Designing a minibinder against Gll3157

The target was the Gll3157 protein from Gloeobacterales.

Target sequence: MALRMRAPLPSLAGVPTWINGGEPKPEDYQGKVVLVHFWSISCYICHDVVAQFNAIRDEYQPKGVVVLSVHQPRSEAELDTGAVTKDAVEAMLLTQPCAIDSEHTLVERFTNEYVPGYYVFDRKGEMRHFQTGGKGYERITKALDRCLVEG

Starting minibinder sequence: SRGEQEEKDRKRIQWLRILIRRAKKGMNLGMIRRKFEELAEKVKRSKNEEIKRLFEELKRELEKLQ

Predicted structure:
Amino acid sequence: MALRMRAPLPSLAGVPTWINGGEPKPEDYQGKVVLVHFWSISCYICHDVVAQFNAIRDEYQPKGVVVLSVHQPRSEAELDTGAVTKDAVEAMLLTQPCAIDSEHTLVERFTNEYVPGYYVFDRKGEMRHFQTGGKGYERITKALDRCLVEG
Amino acid sequence: SRGEQEEKDRKRIQWLRILIRRAKKGMNLGMIRRKFEELAEKVKRSKNEEIKRLFEELKRELEKLQ
Repeated sequence: MALRMRAPLPSLAGVPTWINGGEPKPEDYQGKVVLVHFWSISCYICHDVVAQFNAIRDEYQPKGVVVLSVHQPRSEAELDTGAVTKDAVEAMLLTQPCAIDSEHTLVERFTNEYVPGYYVFDRKGEMRHFQTGGKGYERITKALDRCLVEG
Repeated sequence: SRGEQEEKDRKRIQWLRILIRRAKKGMNLGMIRRKFEELAEKVKRSKNEEIKRLFEELKRELEKLQ
């Protein structure tokens, strides 16, 4: 079961592989609205809708939102870091830091079950919105806008 | 090759460890146990001490679910 409302942003430490930069340090995201995106290389919906998510990234990063992605392997074959890295850059067109969570370290901390998954944390580091699936992206932007105004 | 097989075994151990850690109380462990037993037979014949050590850690984790 996913994080509960107002749950604290879990630690991002302990994932040995990140692409598009290294592991985010606390000073990179503390005090900021954070959007965390879970996906899998095997996830058809994740790929089908990523352009919509990337548009949200491009709109909200200039507003101070920290955007992060987490690759959640769903099979043994998805432990291939090279293949996942290539897919993240070339197919998903991810430019934000992306954890290659091959040990499910972040998957377990977030208790994420489904992909694509989206978590919005306010400036206090409290979860204000969670959704999964390939529809309803206006709910993500509404949560981001609310968190930005409150801060 | 031996190096390729050892890397496949390492990934297989890691994936099974993920499945064990995500198993919930009361969950049917039959598939996990079958995969564990298949892996045990391969590891028994392995000469790679790291693979054997990782497998023993996996075994201990599986025992905690019981």

Every structure and outcome here reflects how a prediction model saw the interface, and none was measured in a lab.

Trial 1 changed K to E at position 11, in the binder's first helix, and the variant ranked worse than the starting design. K11 had rested against the target's L79, but with glutamate the binder could not be placed reliably. The target's acidic E76 and D80 lie nearby, so charge repulsion is a plausible cause.

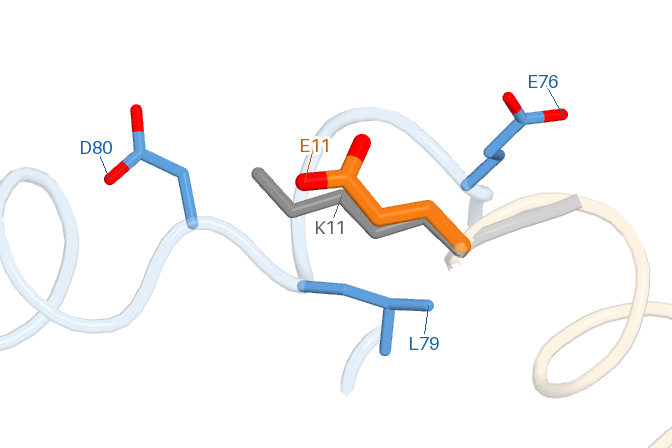
K to E at position 11, overlaid on the earlier design's pose, with the old side chain gray, the new one orange and target E76, L79 and D80 blue. Throughout, dashed lines are the polar contacts of just the one model drawn; the text counts only contacts that most of the models share.

Trial 2 substituted M to F at position 31, in the second helix. Computed binding went down sharply. M31 had made no consistent contact with the target, so the contacts do not explain why the variant lacked a dependable pose.

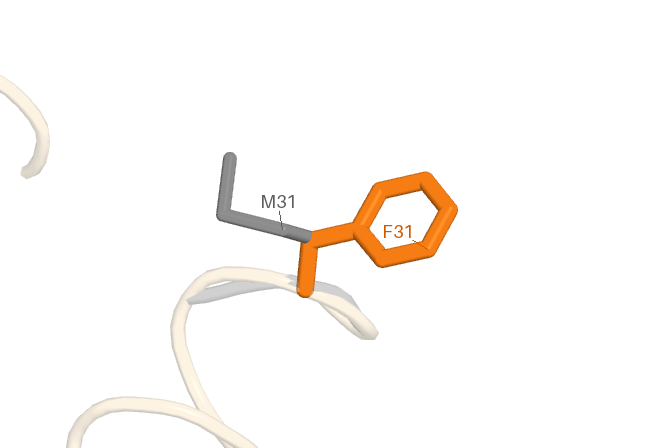
M to F at position 31, overlaid on the earlier pose, with no target residue close enough to draw.

Trial 3 combined R to Q at position 12, I to V at 18 and R to I at 22, all in the first helix, and was inferior by the score. R12 had lain against target E76 and I18 against E103 and H104, while R22 only grazed the target. The variant's placement was uncertain. Losing a positive charge or shortening residue 18 may have hurt, but the effects cannot be separated.

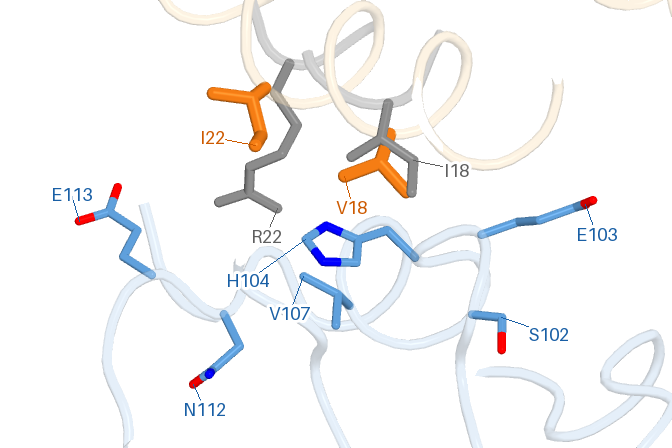
I to V at position 18 and R to I at 22, near target E103, H104, V107 and N112.

In trial 4, K to P at position 11, I to L at 18 and R to Y at 21 were together predicted to weaken binding. R21 had formed a salt bridge with target E108 and a hydrogen bond to the backbone of E103. No reliable pose emerged afterward. Tyrosine cannot replace that charge, and proline tends to disrupt helices, so there was more than one suspect.

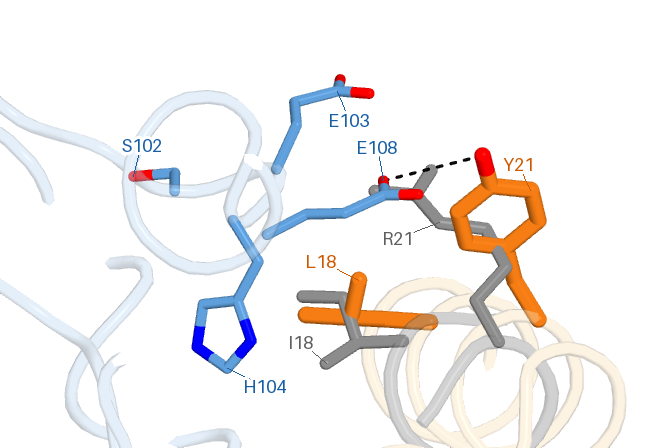
I to L at position 18 and R to Y at 21, beside target S102, E103, H104 and E108.

Trial 5 made Q to K at position 14, R to L at 22 and, in the loop between the helices, N to D at 28. The modelled interface improved greatly, and this design replaced the starting one as the parent for further substitutions. K14 kept the glutamine's contacts with target L79 and E103 and added a salt bridge to E103. L22 settled against target H104, which arginine had only brushed, and residue 28 came into faint contact with Q72 and E113.

Elsewhere, the binder's K25 gained a salt bridge to target E108, M27 met T111, and K35 met S75. Better charge pairing and a compact nonpolar side chain beside the histidine may have helped seat the binder, though no single substitution can take the credit.

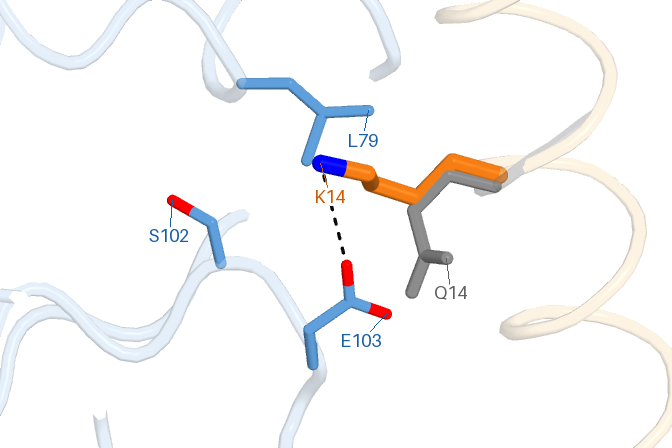
Q to K at position 14, with target L79, S102 and E103.

Trial 6, G to L at position 26 in the loop, ranked about level with the parent and was not kept. Both residues merely skimmed target E113, so the added side chain apparently found little to grip.

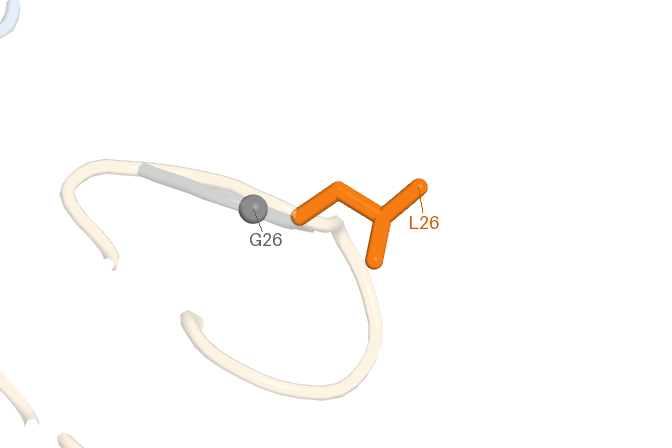
G to L at position 26, with no target residue near enough to show.

Trial 7 changed K to H at position 35 in the second helix, and computed binding hardly moved. Histidine gave up the lysine's contact with target S75, while the binder's W15 picked up contact with L79. The two effects may have offset each other, and the parent stayed.

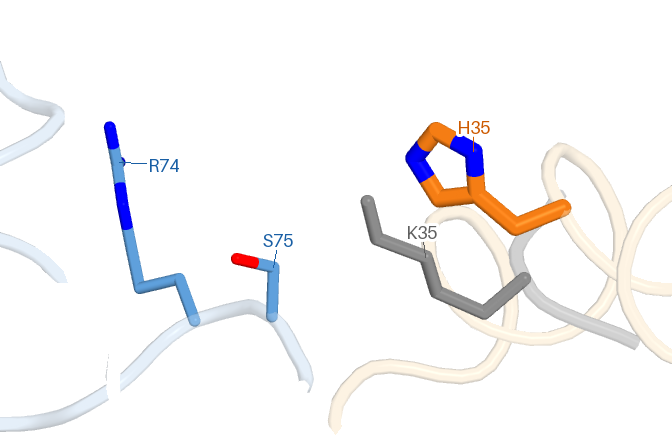
K to H at position 35, beside target R74 and S75.

Trial 8 brought together K to Y at position 14, K to N at 25 and M to H at 27. It ranked far worse. The replaced lysines had formed salt bridges to target E103 and E108, the methionine had leaned on T111, and the variant had no trustworthy pose. Removing positive charge opposite an acidic surface probably contributed.

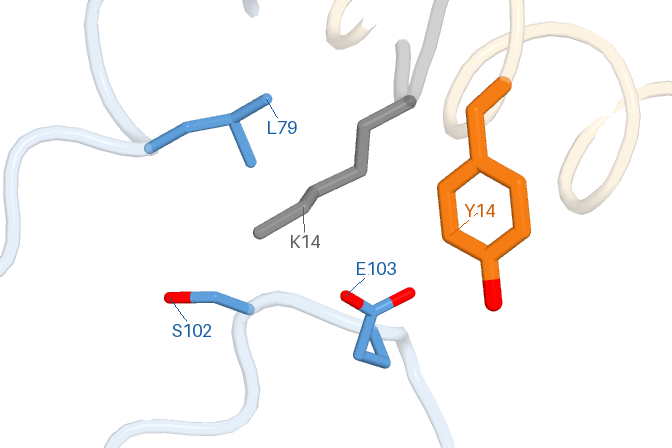
K to Y at position 14, overlaid on the parent's pose, with target L79, S102 and E103.

With W to F at position 15 in trial 9, the modelled interface deteriorated. From the first helix, tryptophan had covered the target's P73, R74, S75 and E76. Phenylalanine held on to most of that stretch but lost P73, and the binder's I18 lost its packing against E103. The larger double ring seems better able to span this surface.

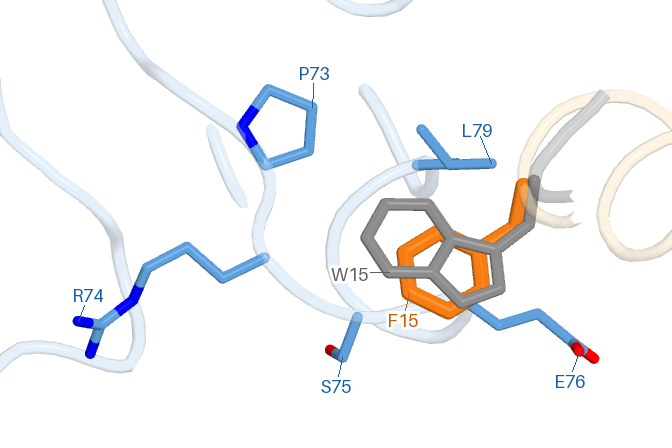
W to F at position 15, against target P73, R74, S75, E76 and L79.

Trial 10 introduced L to M at position 22, M to Q at 31 and L to Y at 39, and was roughly equal to the parent by the score. In the second helix, Y39 packed against and hydrogen bonded to target E76, which leucine had scarcely reached, and W15 gained contact with target L79 and H104. However, M22 loosened from H104 and K35 left S75, while residue 31 still only grazed R74. Gains and losses apparently balanced, and the substitutions were not carried forward.

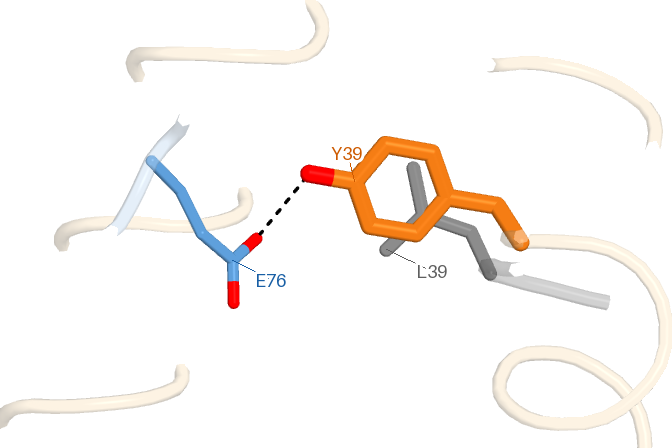
L to Y at position 39, next to target E76.

Trial 11 changed K to R at position 11, I to W at 18 and R to E at 21. Computed binding dropped steeply, and the binder could no longer be positioned with confidence. Glutamate at 21 would face its former partner, target E108, with a like charge, and tryptophan might crowd the spot by E103 and H104 where isoleucine had fitted. K11 had made only light contact in this parent, but its share cannot be excluded.

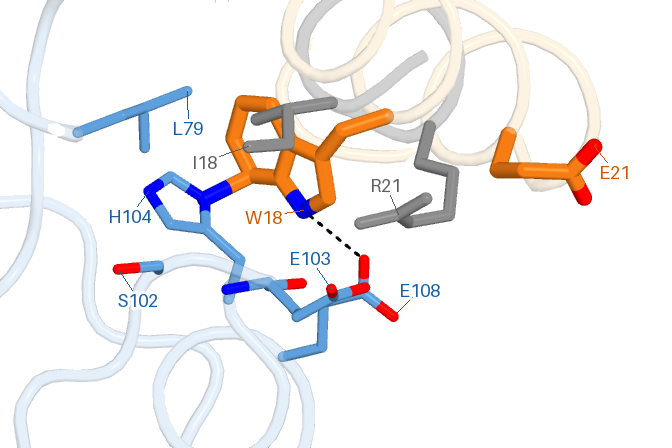
I to W at position 18 and R to E at 21, near target E103, H104 and E108.

Trial 12, I to N at position 18 alone, was far inferior by the score. Isoleucine had nestled against target E103 and H104, whereas asparagine left the pose unresolved. The two are similar in size, which suggests that this site needs a nonpolar surface. Even polar target residues offer such packing, through glutamate's carbon stem and the face of histidine's ring.

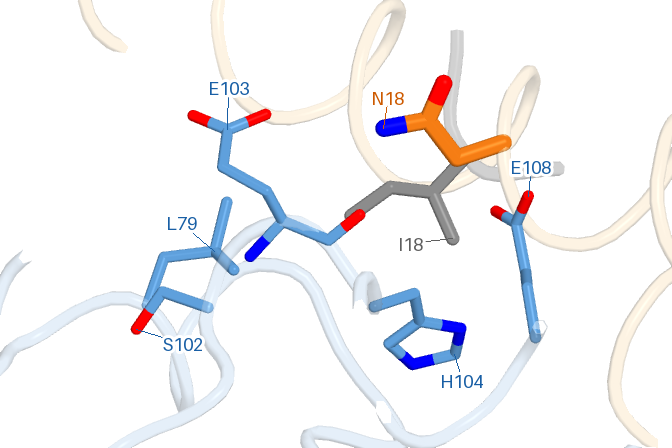
I to N at position 18, overlaid on the parent's pose, with target E103, H104 and their neighbours.

Trial 13 combined I to T at position 18, R to M at 21 and M to F at 31, and was predicted to weaken binding greatly. T18 retained target H104 but lost E103. M21 lay against H104 and E108 without arginine's salt bridge or backbone hydrogen bond, and the binder's R12 and K35 lost their packing against E76 and S75. F31 did sit more firmly on target R74, and K35 hydrogen bonded to that residue's backbone, but these gains apparently could not compensate.

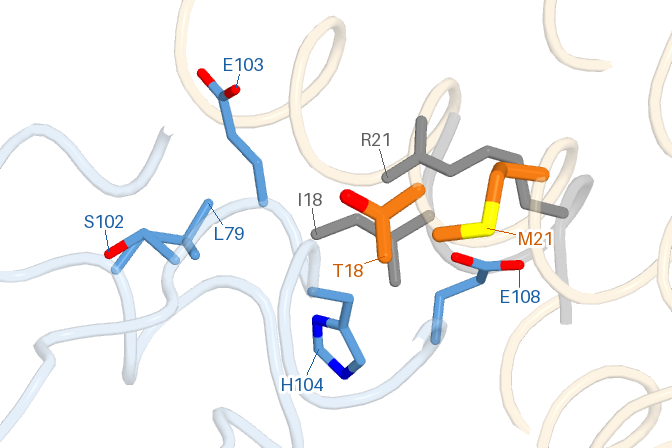
R to M at position 21 and I to T at 18, facing target E103, H104 and E108.

Trial 14 made M to H at position 27 by itself, and it ranked worse. The loop methionine's contact with target T111 gave way to glancing touches on M1 and E113. Farther off, the binder's K14, W15 and K35 lost L79, P73 and S75 respectively. A flexible nonpolar side chain here may help hold the whole binder in position.

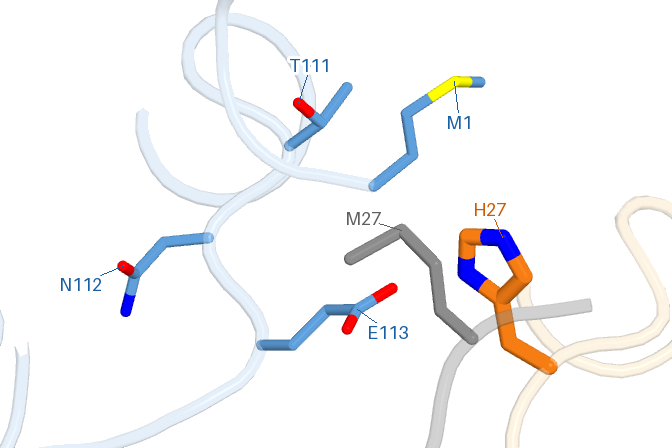
M to H at position 27, with target M1, T111, N112 and E113.

In trial 15, K to I at position 11 sent computed binding far down. Lysine had only brushed target E76, L79 and D80, yet isoleucine yielded no reliable placement. Such light contacts do not explain so large a drop. As glutamate also fared poorly here, longer-range attraction between lysine and the acidic patch is one possibility.

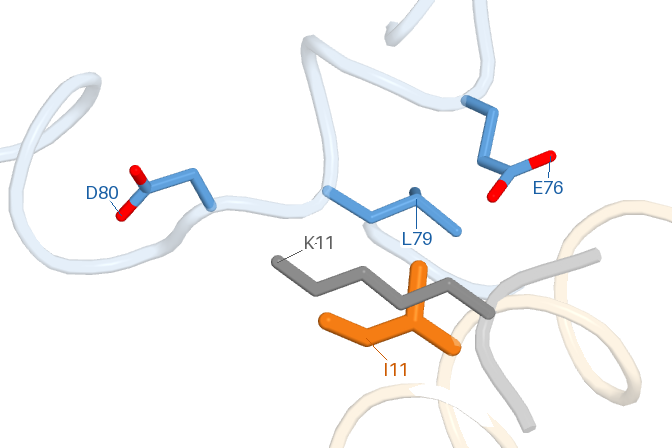
K to I at position 11, near target E76, L79 and D80.

Trial 16 changed R to K at position 12, I to L at 18 and L to N at 39. The modelled interface deteriorated severely, leaving the pose in doubt. R12 had formed a salt bridge with target E76, I18 had fitted against E103 and H104, and L39 had grazed E76. The first two substitutions preserve chemistry but alter shape, and asparagine is a poor helix former, so any of them could have mattered.

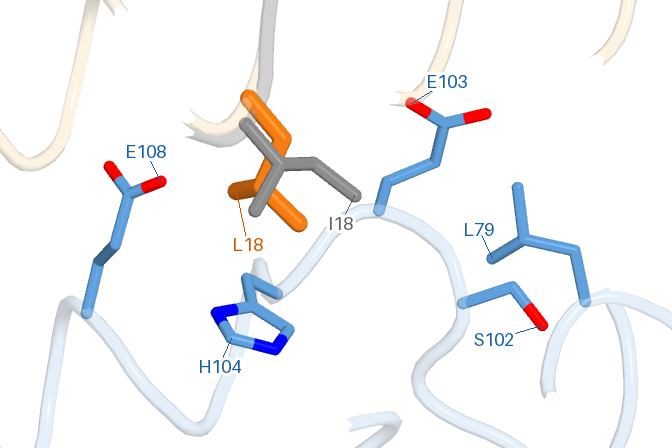
I to L at position 18, beside target E103, H104 and surrounding residues.

Trial 17 substituted K to Q at position 35. It was superior by the score and became the parent. Glutamine kept the contact with target S75 and added a hydrogen bond to the backbone of E76. The binder's K11, W15 and L22 also gained packing against E76, L79 and E108 respectively. A neutral, flexible amide may meet this backbone more readily than lysine or histidine did.

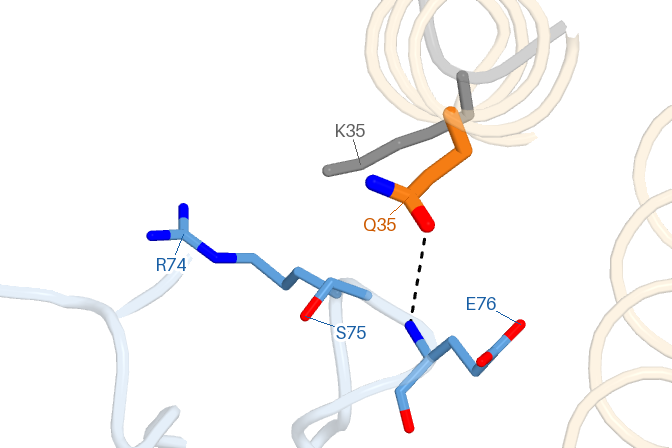
K to Q at position 35, with target R74, S75 and E76.

Trial 18, R to K at position 21, ranked far worse than the new parent. Although still positive, lysine made only faint contact with target E103 and E108, losing both the backbone hydrogen bond and the salt bridge. The packing just gained by the binder's K11, W15 and L22 also disappeared, though K25 now rested against E108. Arginine's longer reach and broad, forked tip appear necessary to engage both partners at once.

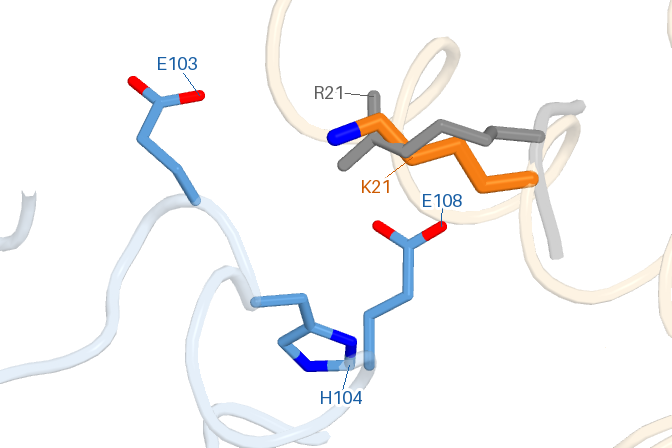
R to K at position 21, opposite target E103, H104 and E108.

Trial 19 changed K to S at position 14 and left computed binding about the same, so the parent was retained. Serine scarcely reached target E103, with which lysine had packed and formed a salt bridge. That bridge seems dispensable in this background, a reason for caution in crediting it with the gain in trial 5.

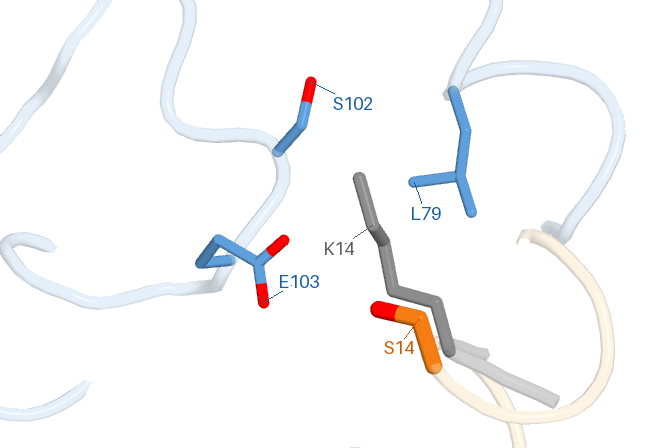
K to S at position 14, near target L79, S102 and E103.

The best design came from trial 17. It carried Q to K at position 14, R to L at 22, N to D at 28 and K to Q at 35, ranked far better than the start, and had a confidently predicted interface.

Final sequence: SRGEQEEKDRKRIKWLRILIRLAKKGMDLGMIRRQFEELAEKVKRSKNEEIKRLFEELKRELEKLQ

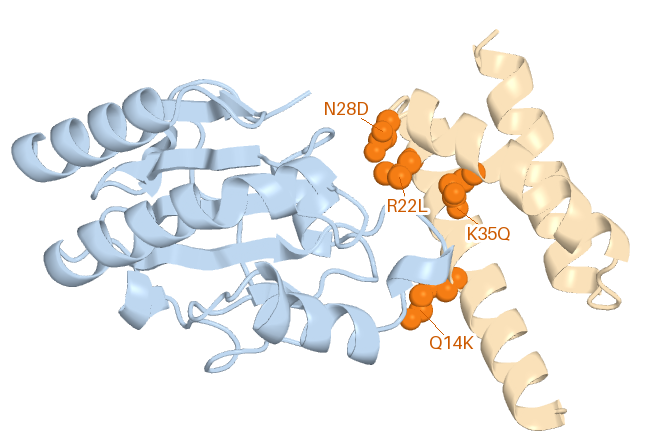
The final complex, with the target pale blue, the binder pale orange and side chains that differ from the start as orange spheres.

Against this target, the predictions favor a helix that combines well-fitted nonpolar side chains with positive charges. At its centre are a broad aromatic, W15, across target P73 to E76 and L79, a branched nonpolar I18 against E103 and H104, and specifically arginine at 21 to link E108 with the E103 backbone. Around them, the binder's K11 and R12 face target E76, while L22 and K25 meet E108. A flexible nonpolar M27 against target T111 and a neutral amide at 35, bonding to the E76 backbone, complete the favored pattern.

Binder positions 14 and 26 tolerated serine and leucine respectively. The predictions argue against acidic or nonpolar replacements for K11, a smaller ring at 15, a polar residue at 18, histidine at 27, and even lysine in place of R21. Phenylalanine at 31, beside target R74, was also disfavored, for reasons the contacts do not reveal.